Student: The target is an ABC transporter from Alphaproteobacteria, possibly just one domain of it. Its sequence is: MPASLSRLCRVLPLVAVLGLGACASSQTAENDPIEGFNRGVFAVNDALDQAVIRPVAYGYREAIPEPIRDRVRDFVANLASPVILLNDLLQGEFDRAGTTFTRFWINTIAGVGGLVDIASSVGIKRHTEDFGQTMATWGAGEGPYLVLPLLGPSNPRDAIGKVVDIFTDPMTYIFGAHGPEWGPYALAGTRIVDGRSRIIRETDDLRRNSFDYYATIRSIYRQQRADEIANGRSKPGVKPSYPGQNGN

The starting design is a minibinder of 92 residues: GPRAAAKKFAKKAKKRVERVEAAGASADEIDIEKTNGSVARSLGSRDDDDDVDEGVVAALRVAADSDDDESVEQFRLAFLRSPVVHYMFHGQ

The predicted pose of the binder on its target:
């Protein structure tokens, strides 16, 4: 009796969803020639996360009501707009630059200095850009996979991009001119704690359920980064279509 | 029939993708080990967990000869663009 095939058809869609990273990892070299070093840095970063960052983020989530945490998120996101705008322009993405410009001024003026993301509520969606993406658009290769201390998954191109983004961020110069000198670190810390507070359960589950947590994070980073560089136009070699519209 | 079951599954899959995009908490809903354990119990006990895994792989290959490649790619892109992955690497 073919009853076993009908039971497998019920499981197929769930396994297909959960196998997203497995298919990629089974077919590709992960471009990780210094894996031993990267695993060591990853272990230190993970220890720091479990000992400090996760507990602080958990306390933040439990102590601060969600409406207030959302104001913090929206404020920090709005402060990133000038860097995003510059990278939109450097990539020649003028429609996206117009979106970023519009979002910045709507959220700054109507959103009380950036505390409320008004632009999203009216359908003007946010995107992110950084100089690593800009260099990729100009033809720069990513180089080997590299886990940075404290900063996590990266590669030489993206690492250089992070440095450039710091020096193109107006907040760097505002804190430099008016103080306090610890301001950029406080802003970065706030961004890290808020972001981490939103994925506590998901990260815990991923750590428990991954055969190799390091390789899982590497695979997700490399795939997500390729999609970001393509600005949501992923799947090279396929006729121009939206992601998920390949219905052939 | 098989077509009706595939349509019903695709509708469920679209709802799960929407939940992932909206909530950022859907990683628990795609926990393969918990899902596989629950399915194994519902299909009867297994002395042969290896057979279940091999059967799943074989069924994925059979489905790949159909329209399931589009569904897998849609799930991959939705996950990569989800708030969960965003906060994992960008902090906001």
């Amino acid at each position: 009796m073919p009853a076993s095939l009908s039971r497998l058809c019920r499981v197929l869609p769930l396994v297909a969803v959960l196998g997203l990273g497995a298919c990629a990892s089974s077919q590709t070299a992960e471009n990780d020639p210094i894996e031993g070093f990267n695993r060591g840095v990853f272990a230190v970063n993970d220890a720091l996360d479990q000992a400090v960052i996760r507990p602080v983020a958990y306390g933040y989530r439990e102590a601060i009501p969600e409406p207030i945490r959302d104001r913090v998120r929206d404020f920090v996101a709005n402060l990133a707009s000038p860097v995003i705008l510059l990278n939109d322009l450097l990539q020649g993405e003028f429609d996206r630059a117009g979106t970023t410009f519009t979002r910045f001024w709507i959220n700054t003026i109507a959103g009380v200095g950036g505390l409320v993301d008004i632009a999203s509520s009216v359908g003007i969606k946010r995107h992110t850009e950084d100089f690593g993406q800009t260099m990729a658009t100009w033809g720069a290769g990513e180089g080997p996979y590299l886990v940075l201390p404290l900063l996590g998954p990266s590669n030489p191109r993206d690492a250089i991009g992070k440095v450039v983004d710091i020096f193109t961020d107006p907040m760097t110069y505002i804190f430099g001119a008016h103080g306090p000198e610890w301001g950029p670190y406080a802003l970065a810390g706030t961004r890290i704690v808020d972001g981490r507070s939103r994925i506590i359960r998901e990260t815990d589950d991923l750590r428990r359920n991954s055969f190799d947590y390091y390789a899982t994070i590497r695979s997700i980073y490399r795939q997500q980064r390729a999609d970001e560089i393509a600005n949501g136009r992923s799947k090279p070699g396929v006729k121009p279509s939206y992601p998920g519209q390949n219905g052939n | 029939g098989p077509r009706a079951a595939a349509k019903k599954f695709a509708k469920k899959a679209k709802k799960r993708v929407e939940r992932v995009e909206a909530a950022g908490a859907s990683a628990d809903e795609i926990d393969i080990e918990k899902t596989n354990g629950s399915v194994a119990r519902s299909l009867g006990s297994r002395d042969d967990d290896d057979d279940v895994d091999e059967g799943v792989v074989a069924a994925l290959r059979v489905a790949a000869d159909s329209d399931d490649d589009e569904s897998v790619e849609q799930f991959r892109l939705a996950f990569l663009r989800s708030p969960v992955v965003h906060y994992m690497f960008h902090g906001q």

What is the site like?

Tutor: It is mostly helical, with flanking loops. The target offers hydrophobic side chains such as Ile199, Leu206, Ile217 and Ile220, interspersed with charged ones such as Arg201, Glu202, Arg218 and Arg222. Its loops contribute Glu30, Pro236 and Tyr242, among others. Nothing here is measured in an assay: the structures and all effects on binding are a model's predictions. The starting design cannot be placed reliably on the target. It is the first template, meaning the best design so far, from which each mutant is made and against which it is judged.

Student: What happens with Leu60Phe/Arg81Leu, in the binder's helices 3 and 4?

Tutor: This mutant scores below the template and is dropped. It trades an aliphatic side chain for an aromatic one and a positive charge for a hydrophobic group. Neither design has a dependable placement, so contacts cannot explain the difference.

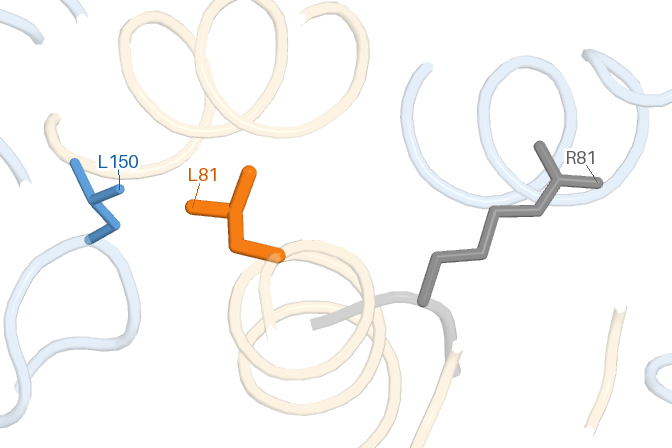
Arg81Leu near target Leu150, with the old binder laid onto the new pose, the old side chain in gray, the new one in orange and the target in blue. Here and below, any dashes link polar atoms that lie close in one sampled model; a bond that most other predictions lack is treated as absent in the text.

Student: And Arg76Asp, in helix 4?

Tutor: It is predicted to be advantageous and becomes the template. Arg76 has no reliable pose from which to read contacts, and Asp76 makes no lasting contact with the target. Reversing the charge might alter the binder's overall electrostatics, but no direct interaction accounts for the gain.

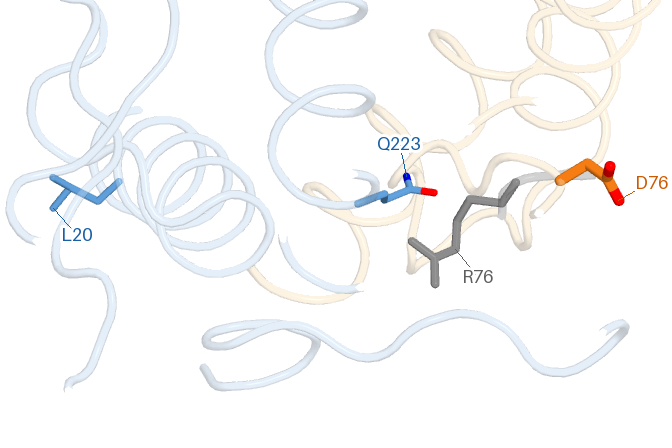
Arg76Asp, shown with target Leu20 and Gln223.

Student: How does Ala6Trp, in helix 1, fare?

Tutor: It is predicted to be tolerated, with no real gain, so Ala6 stays. The binder shifts on the target, but neither the small methyl group nor the large indole ring finds a steady partner there.

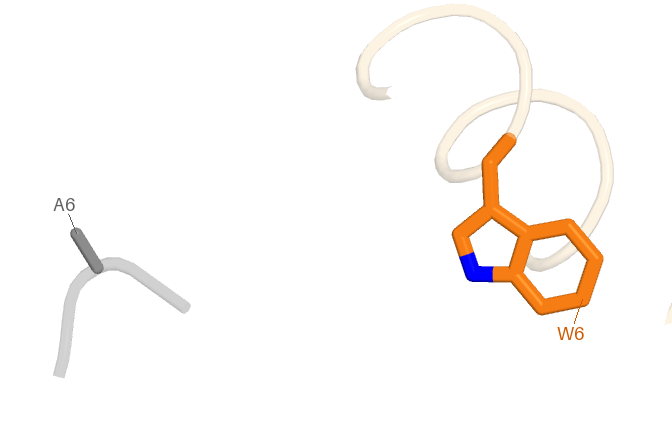
Ala6Trp, with the old binder laid onto the new pose and no target residue close enough to draw.

Student: What about Arg46Phe/Asp49Ser, in the loop after helix 2?

Tutor: The mutant scores about level with the template, which is kept. Neither original residue engages the target consistently. In a shifted pose, Phe46 lies against target Arg201, as aromatic rings often do with arginine, while Ser49 remains free. The new contact brings no net benefit in this pair.

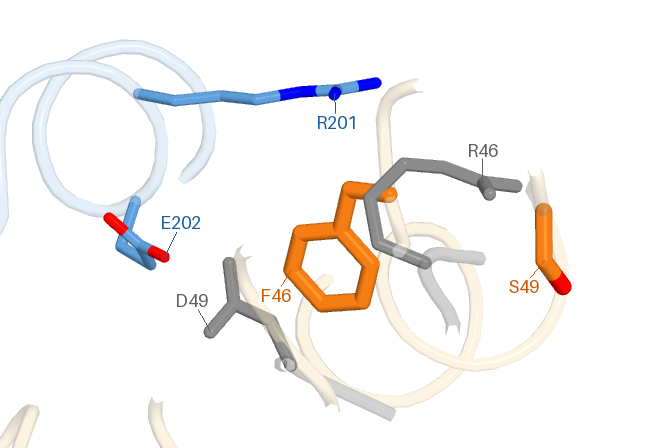
Arg46Phe/Asp49Ser, shown with target Arg201 and Glu202.

Student: What does Asp31Glu do, in helix 2?

Tutor: It is far superior by the score and is carried forward. Asp31 has no stable target contact, whereas Glu31, in a different binding pose, forms a salt bridge with target Arg218 and rests against Ser219. It also comes near the like charge of target Glu30. The substitution keeps the charge and adds a methylene group, so the likely advantage is reach, although the change of pose means other contacts may contribute.

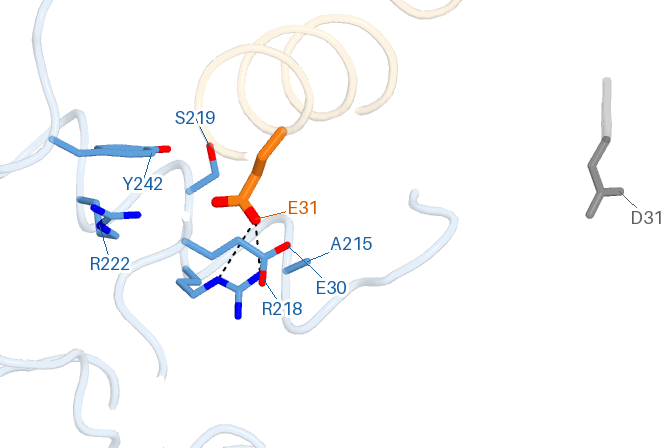
Asp31Glu among target Glu30, Arg218, Ser219 and Tyr242, with the old binder laid onto the new pose.

Student: And Met88Ala, in helix 5?

Tutor: The calculation strongly disfavors it, and Met88 is retained. The methionine only grazes target Ile199, Leu206, Ile217 and Ile220, yet with alanine the binder no longer has a reliable placement. A long, flexible, nonpolar side chain may help cover this hydrophobic patch or support the binder's own packing.

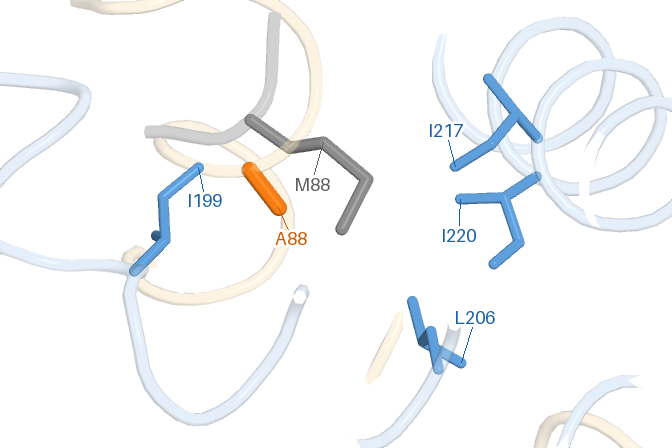
Met88Ala, shown with target Ile199, Leu206, Ile217 and Ile220.

Student: How about Asp28Glu/Ser42Leu, both in helix 2?

Tutor: That pair is expected to reduce affinity, so the template stands. Asp28 forms a salt bridge with target Arg222, hydrogen bonds to the backbone of Glu30, and sits against Ala29 and Tyr242. Glu28 keeps the Tyr242 contact but loses those polar bonds and lies against the negatively charged Glu30. Leu42 touches target Asp205 and Leu206, as serine does, and adds Glu202, while binder Val84 loses contact with target Ile199. The longer acid may overshoot its partners, or leucine may crowd an acidic surface; this mutant cannot separate the two.

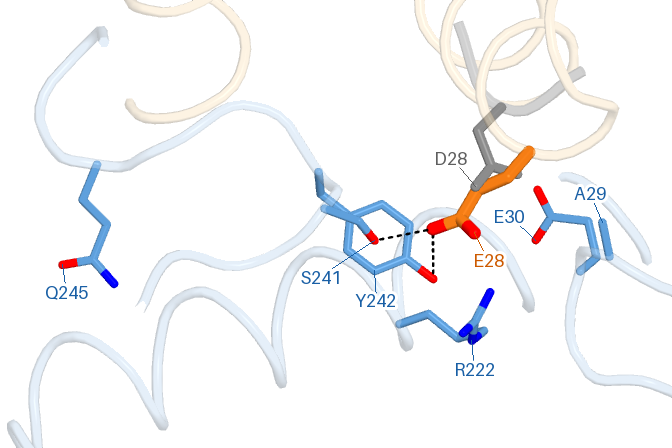
Asp28Glu, shown with target Ala29, Glu30, Arg222 and Tyr242.

Student: What comes of Val84Asp, in helix 5?

Tutor: It is predicted to be severely damaging and is discarded. Valine nestles against target Ile199 and Glu202, and with aspartate the model finds no convincing pose. A carboxylate would probably suit neither neighbor, being costly to bury beside isoleucine and repelled by glutamate.

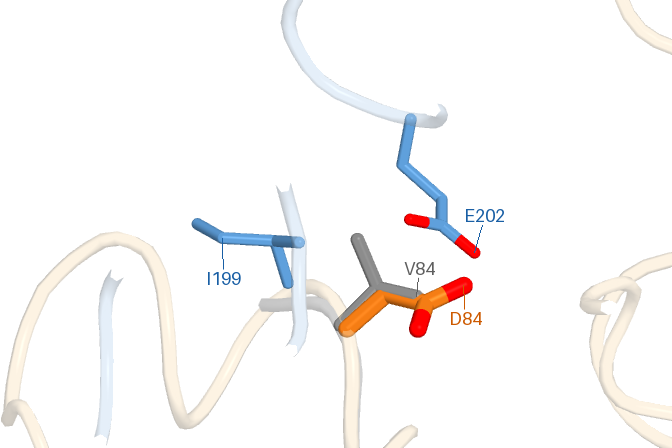
Val84Asp, shown with target Ile199 and Glu202.

Student: And Asp50Gln, in the loop after helix 2?

Tutor: The calculation is essentially indifferent, so Asp50 stays. Its salt bridge with target Arg201 disappears and glutamine makes no replacement, while binder Ala27 gains contact with target Ala29. That bridge seems dispensable, perhaps because a charge pair on a loop competes with water.

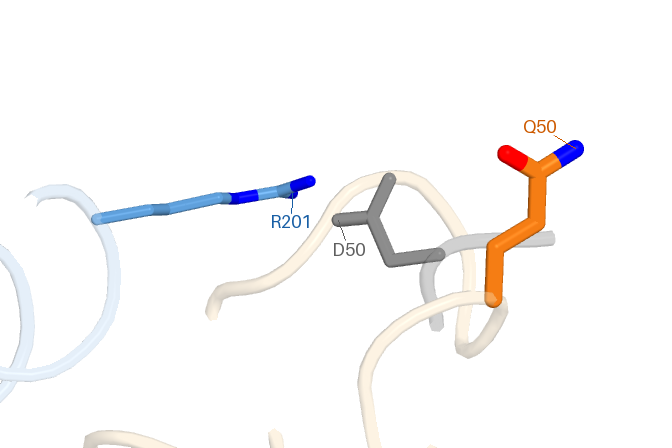
Asp50Gln, shown with target Arg201.

Student: What about Glu31Leu, in helix 2?

Tutor: It scores far below the template, which keeps Glu31. Leucine fits against target Phe211, Ala215 and Ser219 but cannot form the bridge to Arg218. Binder Ile32 also loses target Gln223 and binder Val84 loses Ile199, although binder Gln92 gains a hydrogen bond to target Arg126. Since aspartate and leucine both do much worse than glutamate, position 31 appears to need charge and length together.

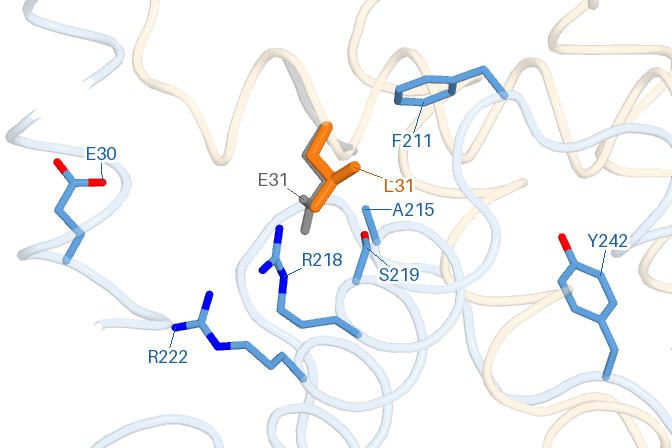
Glu31Leu, shown with target Phe211, Ala215, Arg218 and Ser219.

Student: How does its neighbor respond to Ile32Met?

Tutor: The mutant is far inferior by the score and is set aside. Ile32 presses against target Gln223 and Tyr242, whereas methionine holds no steady contact. The pose shifts, breaking the salt bridges from binder Asp28 and Glu31 to target Arg222 and Arg218. New contacts from binder Leu60, Val72 and Gln74 to target Asn209, Glu30 and Lys239, respectively, do not compensate. Isoleucine's compact, branched shape plausibly keeps helix 2 in register.

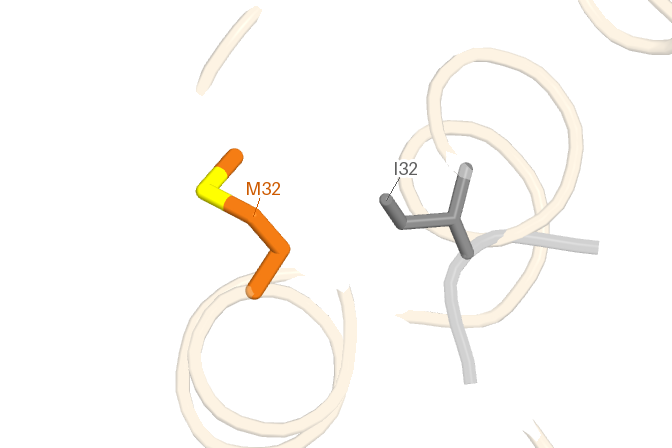
Ile32Met, with the old binder laid onto the new pose and no target residue close enough to draw.

Student: What happens with Pro2Met/Ser42Ala, in helices 1 and 2?

Tutor: This pair is expected to enhance affinity, and both substitutions enter the template. Position 2 has no persistent target contact before or after. Ala42 keeps serine's contacts with target Asp205 and Leu206, and elsewhere binder Glu73 and Gln92 now meet target Gly237 and Ala77. Alanine favors a helix and may suit the nearby leucine, but neither substitution is tried alone, so neither can claim the credit.

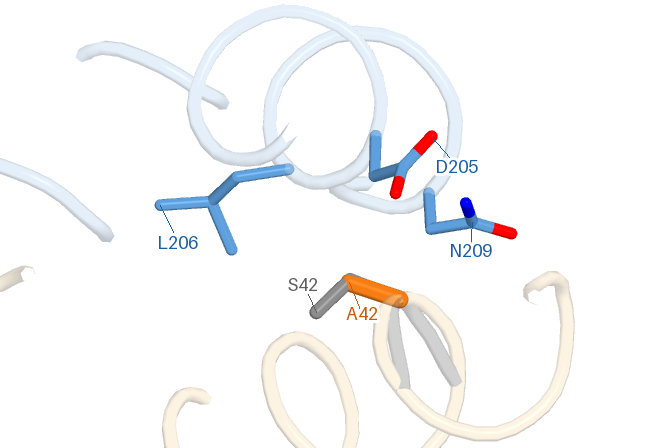
Ser42Ala, shown with target Asp205, Leu206 and Asn209.

Student: And Ala27Gly/Gln74Arg, in helices 2 and 4?

Tutor: It is heavily disfavored by the calculation and is not kept. Ala27 brushes target Thr28, Ala29 and Glu30, contacts that glycine lacks. Gln74 rests on target Pro236, whereas Arg74 lies against Lys239. As the pose shifts, binder Asp28 loses its hold on target Glu30, including the backbone hydrogen bond. Binder Glu73 gains a backbone hydrogen bond to target Gln223, and binder Phe75 meets Ser219 and Ile220. From this mutant alone, either substitution could be responsible.

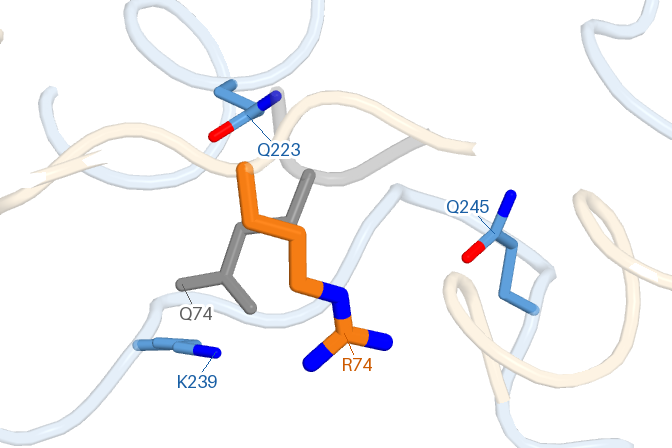
Gln74Arg near target Gln223, Lys239 and Gln245, with the old binder laid onto the new pose.

Student: What does Gly55Asp do, in helix 3?

Tutor: It is predicted to be neutral, and the template is unchanged. Neither residue engages the target steadily. Binder Gln92 loses its contact with target Ala77, which suggests that this contact matters little.

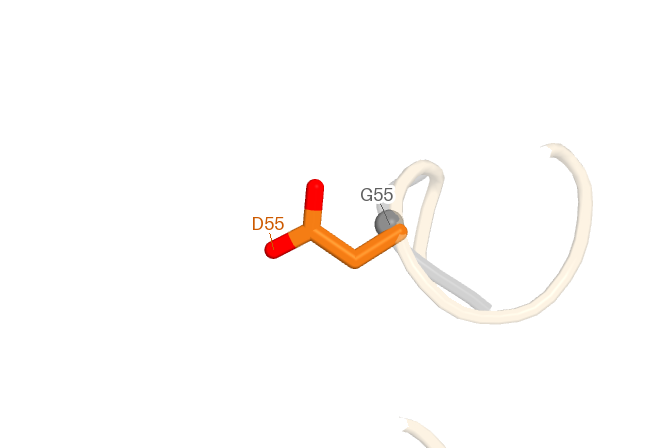
Gly55Asp, with no target residue close enough to draw.

Student: How about Ala27Gly by itself?

Tutor: It scores far below the template, so Ala27 stays. The light contacts with target Thr28, Ala29 and Glu30 vanish again, and the binder adopts a different pose. Glycine is therefore sufficient for a large predicted loss, while the effect of Gln74Arg alone remains unknown. With so little contact at stake, glycine's flexibility may be the cause, loosening helix 2 beside Asp28.

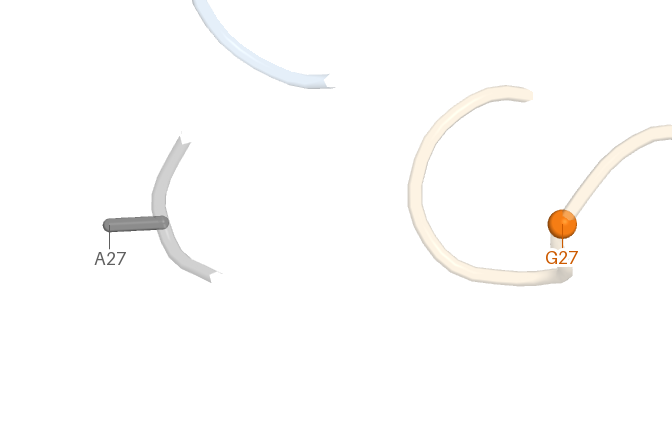
Ala27Gly, with the old binder laid onto the new pose and no target residue close enough to draw.

Student: Which design is best overall?

Tutor: The one carrying Pro2Met/Asp31Glu/Ser42Ala/Arg76Asp. It scores far above the start, and its interface is predicted with confidence. Its sequence is: GMRAAAKKFAKKAKKRVERVEAAGASADEIEIEKTNGSVARALGSRDDDDDVDEGVVAALRVAADSDDDESVEQFDLAFLRSPVVHYMFHGQ

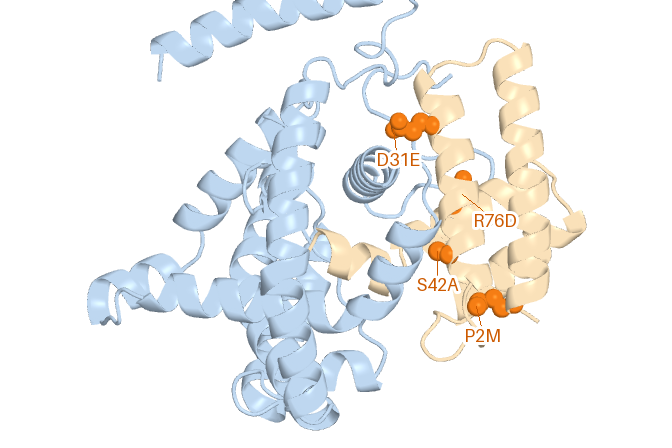
The whole final complex, with the target in pale blue, the binder in pale orange and the side chains that differ from the start as orange spheres.

Student: So what does this target want from a binder?

Tutor: The predictions favor a firm helix 2 bearing acids of suitable length: Asp28 for target Arg222 and the Glu30 backbone, and Glu31 for target Arg218 and a hydrogen bond to Tyr242. Beside them, they favor alanine at 27 and branched isoleucine at 32. A small residue may suit 42, though that evidence comes only from paired substitutions.

On helix 5, they favor nonpolar Val84 and Met88 near the target's hydrophobic patch. In the modelled complex, binder Phe79, Val85 and Phe89 also gather around target Ile220, and binder Arg81 pairs with target Asp227, although no mutant isolates their contributions.

The calculation is largely indifferent to the substitutions tried at 6, 46, 49, 50 and 55. It argues against glycine at 27, a shorter acid or leucine at 31, methionine at 32, a negative charge at 84, and trimming 88 to alanine.